# Mutating a minibinder against a PTS subunit IIA

A lone histidine sat among the methionines, leucines and charged residues of a helical site on the target, the PTS lactose/cellobiose transporter subunit IIA from Erysipelotrichales. The starting design was an 85-residue minibinder. Every structure and effect on binding described here was computed, not measured.

Target sequence: MKEYNASDLNKLAMEIILYAGDCRNLVNDAFKASGDGKNFEEIKELFNQARLKITKAHKLQTDVIQSTILNEKQEMTMLFIHAQDTLMTINSELFISENVLQLYYKSGLHLNLKLDQ

Starting binder: MSEKERKNRERKRKLIKMALEVHEEYEGTEEAEEAEEAALLFLEMFDSPAADEILEKHIDDESKSPREIVRRVRRDLRKELRKQQ

Predicted starting complex, target first:
């Protein structure tokens, strides 16, 4: 089991923030693409890419959480705490956004609302 | 999303990427610690117009290295945080 000193945690935190942020940007791209009239397969691909990014962030978080469970001396940093908050917020955004866009396409609204743009 | 908001998101990502690069290249040094602080200060000032202006001032300056950019962002964010208290 790896222990993480403060420098290790802060590096992981920045990596988590970067991967989670990439996920958020891809979700935003999916909403823009839907407004631009892209089909559902193009939207699904963007969500697949977003999921790959956030999965990398989750793995880094899991490794540290496992260390805190198995090692009472595992330290924490404020930057890592913020990274976890960022990750969980974006995870919720991914879940909700995917369901919203699935509903948008299943309902047929994408055929009508495109004209307002 | 406005063009300004899109560019601000890109600058935010670029700051974290630069901070990570500086941290990795200068591991164990004051520069690595400054990169950590720059990231933390930015997160503390999330969605602040003042923080966005600081990023806009420095992030796209191609005449400066990532280390110099991160150092200047950290300095300006730290100064701004003190003013808001």
């Amino acid at each position: 089991m790896k222990e993480y000193n403060a420098s290790d945690l802060n590096k992981l935190a920045m990596e988590i923030i970067l991967y989670a942020g990439d996920c958020r940007n891809l979700v935003n791209d999916a909403f823009k693409a839907s407004g631009d009239g892209k089909n559902f397969e193009e939207i699904k691909e963007l969500f697949n890419q977003a999921r790959l990014k956030i999965t990398k962030a989750h793995k880094l978080q899991t490794d540290v959480i496992q260390s805190t469970i198995l090692n009472e001396k595992q330290e924490m940093t404020m930057l890592f705490i913020h990274a976890q908050d960022t990750l969980m917020t974006i995870n919720s955004e991914l879940f909700i956004s995917e369901n919203v866009l699935q509903l948008y396409y299943k309902s047929g609204l994408h055929l009508n609302l495109k004209l307002d743009q | 999303m406005s063009e300004k908001e899109r560019k601000n998101r890109e600058r935010k990502r670029k700051l974290i990427k630069m901070a990570l690069e500086v941290h990795e290249e200068y591991e164990g040094t004051e520069e690595a610690e400054e990169a950590e602080e720059a990231a933390l200060l930015f997160l503390e000032m999330f969605d602040s117009p003042a923080a966005d202006e600081i990023l806009e001032k420095h992030i796209d300056d191609e005449s400066k290295s990532p280390r110099e950019i991160v150092r200047r962002v950290r300095r300006d964010l730290r100064k701004e945080l003190r003013k808001q208290q």

On binder helix 1, I16 and L20 covered target M14 and its neighbours, flanked by salt bridges to target K11 and D22. Binder helix 2 reached target N10, L79 and the histidine, H82. Each candidate was made from the best design so far, called the baseline.

## 1. E36K

Binder E36, on helix 2, packed against target N10 and hydrogen-bonded to it. Compared with the baseline, the binder carrying E36K showed essentially no change in predicted affinity, and the mutation was not kept. Lysine still rested on N10 without the hydrogen bond, suggesting that the bond was dispensable.

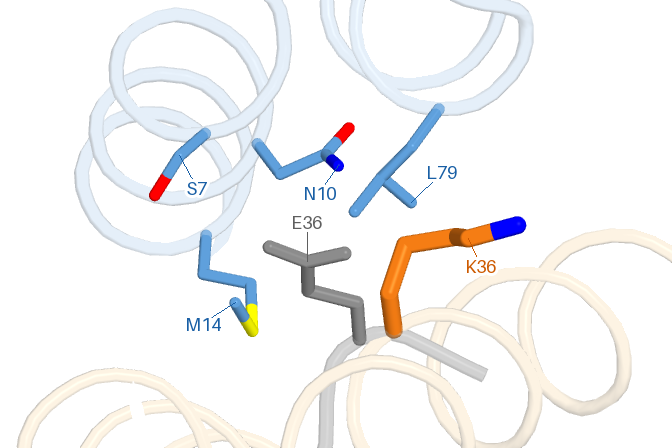
E36K is shown with the old side chain in gray, the new one in orange, and target S7, N10, M14 and L79 in blue. Each close-up shows one of several predicted models, with close polar atoms joined by dashes; only those that persist from model to model count as bonds in the text.

## 2. R13K

Binder R13, on helix 1 and salt-bridged to target D22, was changed to lysine. The predicted outcome for binding was about the same, so arginine stayed. Lysine preserved the charge and the bridge, which probably made it an adequate substitute.

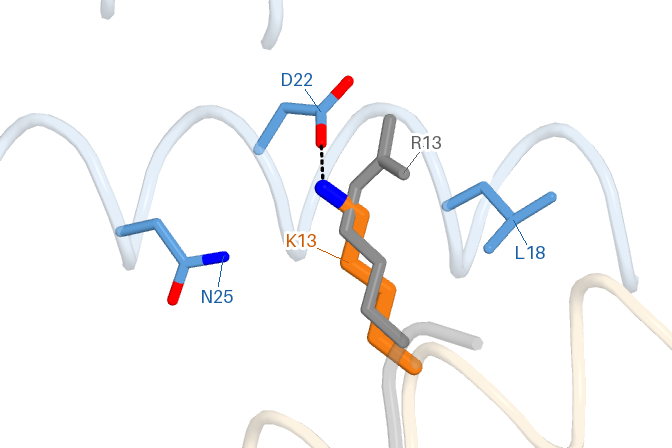
R13K is shown beside target L18, D22 and N25.

## 3. L40W

Binder L40, on helix 2, lay against target M78 and L79. Taken alone, L40W was predicted to tighten binding, and this candidate became the baseline. Tryptophan contacted target L79 and H82. Its broad ring plausibly covered the leucine and histidine together in a way the smaller side chain could not.

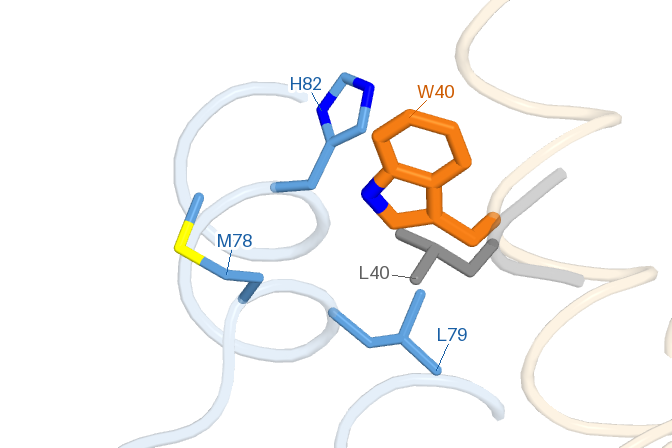
L40W is shown with target M78, L79 and H82.

## 4. E36S and A39L

On binder helix 2, E36 hydrogen-bonded to target N10, while A39 sat against target M14 and L79. With E36S and A39L, the modelled association deteriorated sharply, and both were discarded.

Serine still touched target N10, and leucine kept only target M14, while binder W40 lost its contact with target H82. Leucine may have crowded the interface, or serine may have been too small, but the pair did not separate these effects.

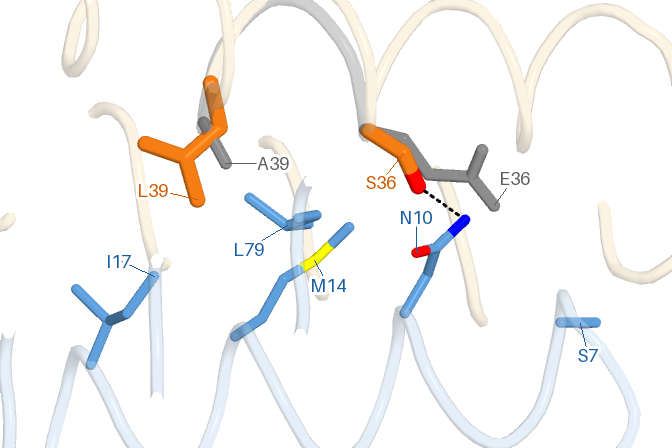
E36S and A39L are shown among target S7, N10, M14, I17 and L79.

## 5. L20I and F46M

Binder L20, on helix 1, touched target M14 and E15, and binder F46, in a loop, leaned on target R24. Relative to the baseline, the candidate carrying L20I and F46M showed a gain in predicted affinity, and both mutations were carried forward.

Isoleucine added target L18 to the existing contacts, while methionine only grazed target R24 and T86. A better hydrophobic fit at position 20 was one possible cause, though neither mutation was tested alone.

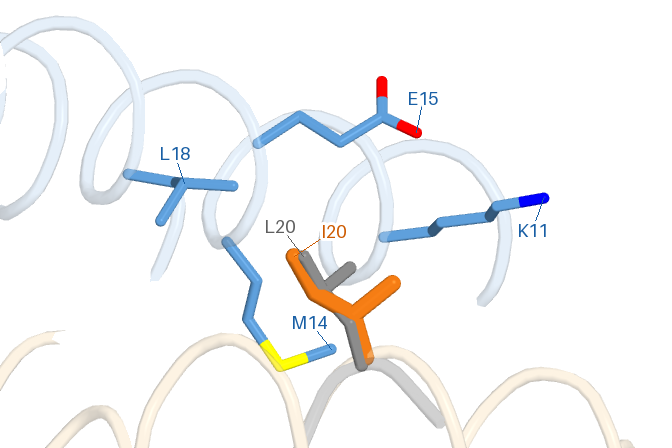
L20I is shown with target K11, M14, E15 and L18.

## 6. E36V

Binder E36, still hydrogen-bonded to target N10, was replaced with valine. Computed binding was roughly unchanged, and the baseline stood. Valine packed against target N10 and L79, so nonpolar contact may have offset the missing bond. Elsewhere, binder D47 formed a salt bridge with target R24.

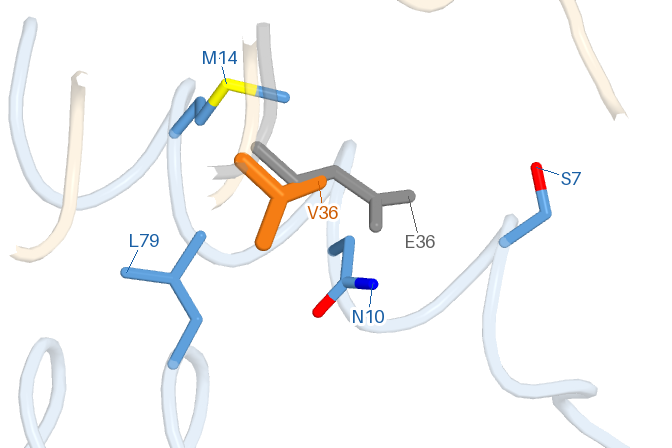
E36V is shown near target S7, N10, M14 and L79.

## 7. E36F

Phenylalanine was next to replace binder E36 beside target N10. On its own, E36F was predicted to bind far less tightly than the baseline, and it was dropped. The modelled arrangement was too uncertain to assign contacts. A rigid aromatic ring may simply have been too bulky here.

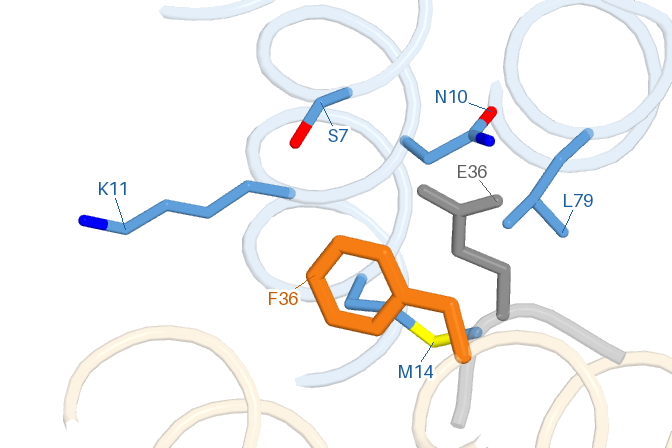
E36F is shown with target S7, N10, K11, M14 and L79.

## 8. R13E

Binder R13 now packed against target L18 and D22, bridging to the latter while lying near the positive target K53. With R13E, the predicted association weakened, and the mutation was set aside. Glutamate placed a negative charge close to D22, probably turning attraction into repulsion.

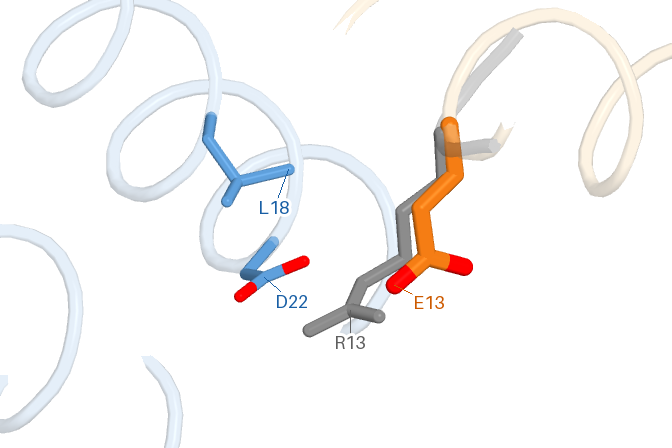
R13E is shown beside target L18 and D22.

## 9. E36A

E36A cut the binder's hydrogen-bonding partner for target N10 down to a methyl group. Against the baseline, this candidate showed a large loss of predicted affinity and was rejected.

Alanine still touched N10, but binder R9 lost a hydrogen bond to the backbone of target N25, and binder I16 lost contact with target L18. Since lysine and valine had managed without bonding to N10, insufficient side-chain size seemed the likelier cause.

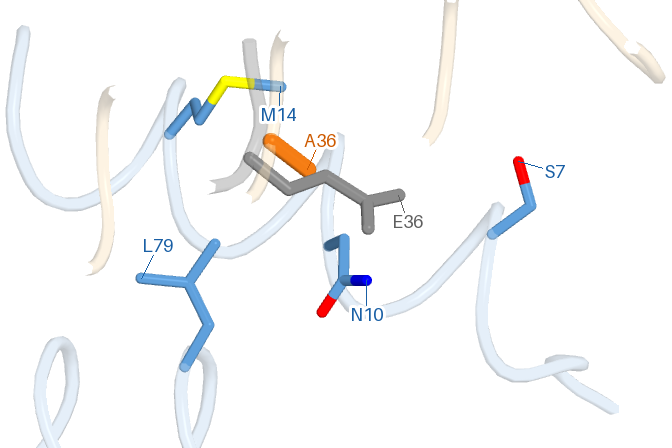
E36A is shown among target S7, N10, M14 and L79.

## 10. R13F

Binder R13, which touched target L18 and paired with target D22, was changed to phenylalanine. The result was a steep decline in predicted binding, so arginine remained. The ring contacted both residues without a salt bridge. It may have shielded the aspartate from water while offering no polar partner in return.

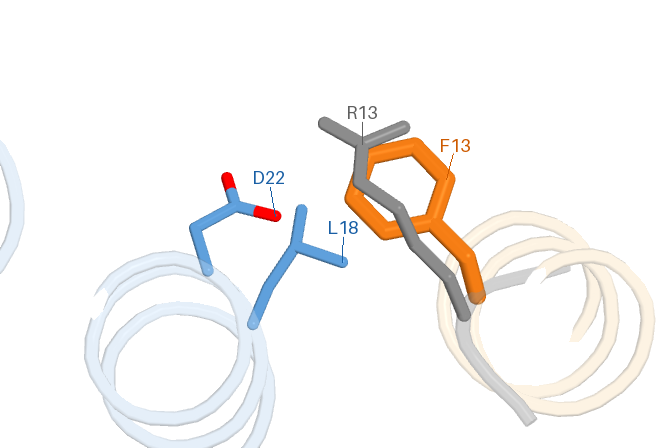
R13F is shown with target L18 and D22.

## 11. E36D

E36D shortened the binder's acidic side chain at target N10 by one carbon. Taken alone, the variant was expected to bind about as tightly as the baseline, and it was not adopted. Aspartate retained both the packing and the hydrogen bond, so its shorter reach apparently sufficed.

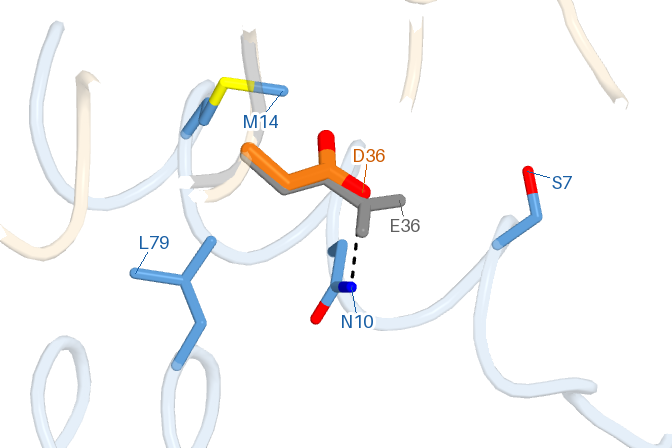
E36D is shown near target S7, N10, M14 and L79.

## 12. E24K and E44T

Binder E24, on helix 1, formed a salt bridge with target K11, and binder E44, on helix 2, hydrogen-bonded to target H82. With E24K and E44T, the computed association became much weaker, and neither was kept.

Neither new residue held a consistent contact, and binder R9 lost its links to target N25 and D29. Lysine could not pair with another lysine, and threonine was probably too short to reach the histidine. Either mutation, or both, could have caused the decline.

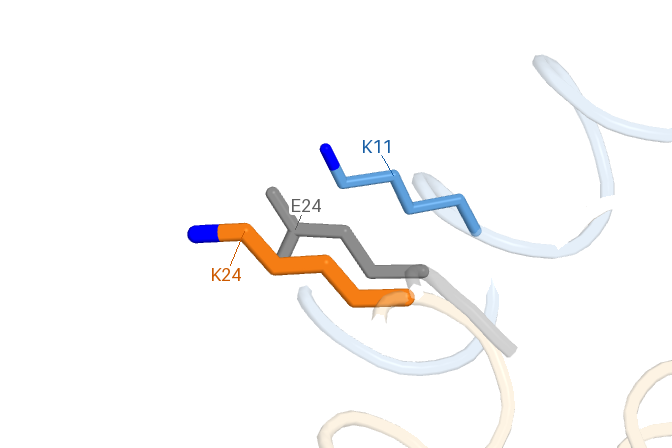
E24K is shown with target K11.

## 13. R13P

R13P put proline in place of the binder arginine that contacted target L18 and D22. In comparison with the baseline, predicted affinity hardly changed, and the mutation was not retained.

Proline only brushed target L18, D22 and N25, while binder D47 gained a salt bridge with target R24. The bridge to D22 therefore appeared dispensable, perhaps offset by the new one. Proline usually strains a helix, and the contacts did not explain why it was tolerated.

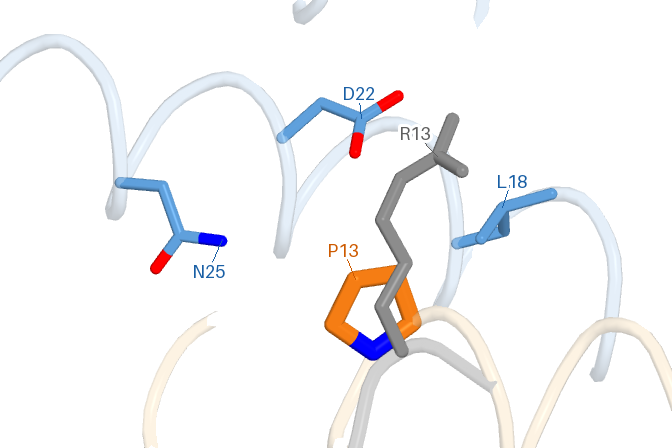
R13P is shown beside target L18, D22 and N25.

## 14. H23K and L43T

Binder H23, on helix 1, lay against target S7, K11 and M14, while binder L43, on helix 2, covered target I17, H82 and T86. They were changed to lysine and threonine, respectively. The outcome was a large decline in predicted binding, and the baseline stayed.

Lysine hydrogen-bonded to target S7 and threonine to target H82, but threonine lost target T86, and binder A39 lost target L79. The new polar bonds may not have repaid the lost packing, although neither mutation could be blamed individually.

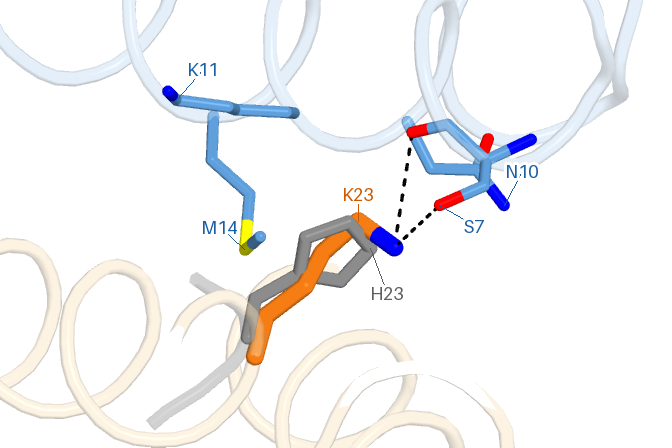
H23K is shown with target S7, N10, K11 and M14.

## 15. E44F

Binder E44 hydrogen-bonded to target H82. By itself, E44F was predicted to make binding much weaker, and it was discarded. Phenylalanine found no lasting contact with the target, and binder A39 again lost target L79. This suggested that the position needed a polar partner for the histidine.

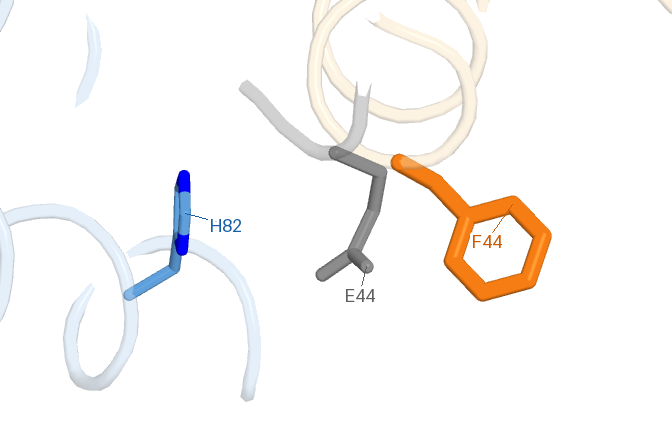
E44F is shown with target H82.

## 16. A19L

Binder A19, on helix 1, made only glancing contact with target M14. With A19L, the modelled association improved, and the mutation joined the baseline. Leucine also just skimmed M14, so local contacts did not explain the gain. Binder D47 formed a salt bridge with target R24, but that bridge had also appeared in candidates that did not improve.

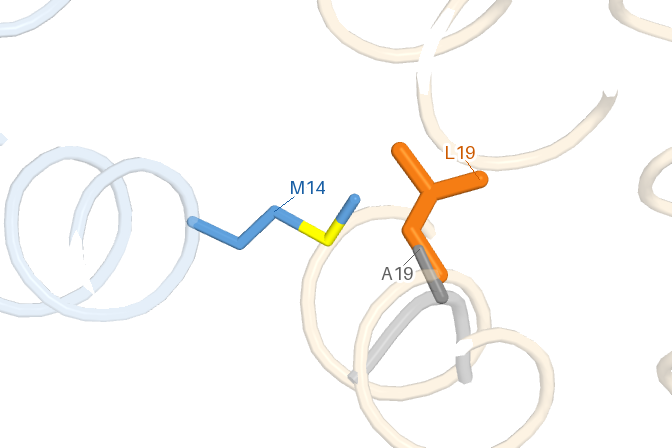
A19L is shown beside target M14.

## The resulting design

The best design carried A19L, L20I, L40W and F46M. It was predicted to bind far better than the starting binder, with a confidently modelled interface.

Final binder: MSEKERKNRERKRKLIKMLIEVHEEYEGTEEAEEAEEAAWLFLEMMDSPAADEILEKHIDDESKSPREIVRRVRRDLRKELRKQQ

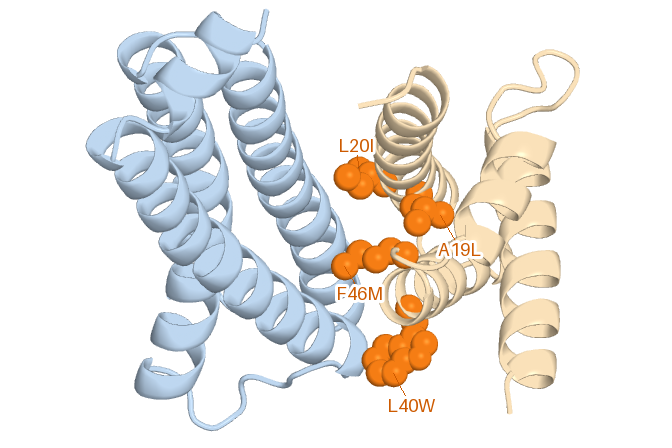
The whole final complex is shown with the target in pale blue, the binder in pale orange, and the side chains that differ from the start as orange spheres.

## What this target wants from a binder

The predictions favored a hydrophobic core, with binder I16, I20, A39 and L43 covering target M14, I17, L18 and L79. Around target H82, they favored tryptophan at binder position 40 and a hydrogen-bonding glutamate at 44, where phenylalanine was costly. Leucine at 19 helped for unclear reasons, and I20 and M46 were supported only as a pair.

At the rim, binder R9, R13, E24 and D47 paired with target D29, D22, K11 and R24, respectively, while binder H23 lay against target S7, K11 and M14. Binder position 13 accepted arginine, lysine or proline, but not glutamate or phenylalanine. Position 36 accepted glutamate, aspartate, lysine or valine, suggesting a preference for a non-aromatic side chain larger than alanine.

The predictions also disfavored three paired changes: shrinking binder position 36 while enlarging 39, reversing the charge at 24 while shortening 44, and placing lysine at 23 with threonine at 43.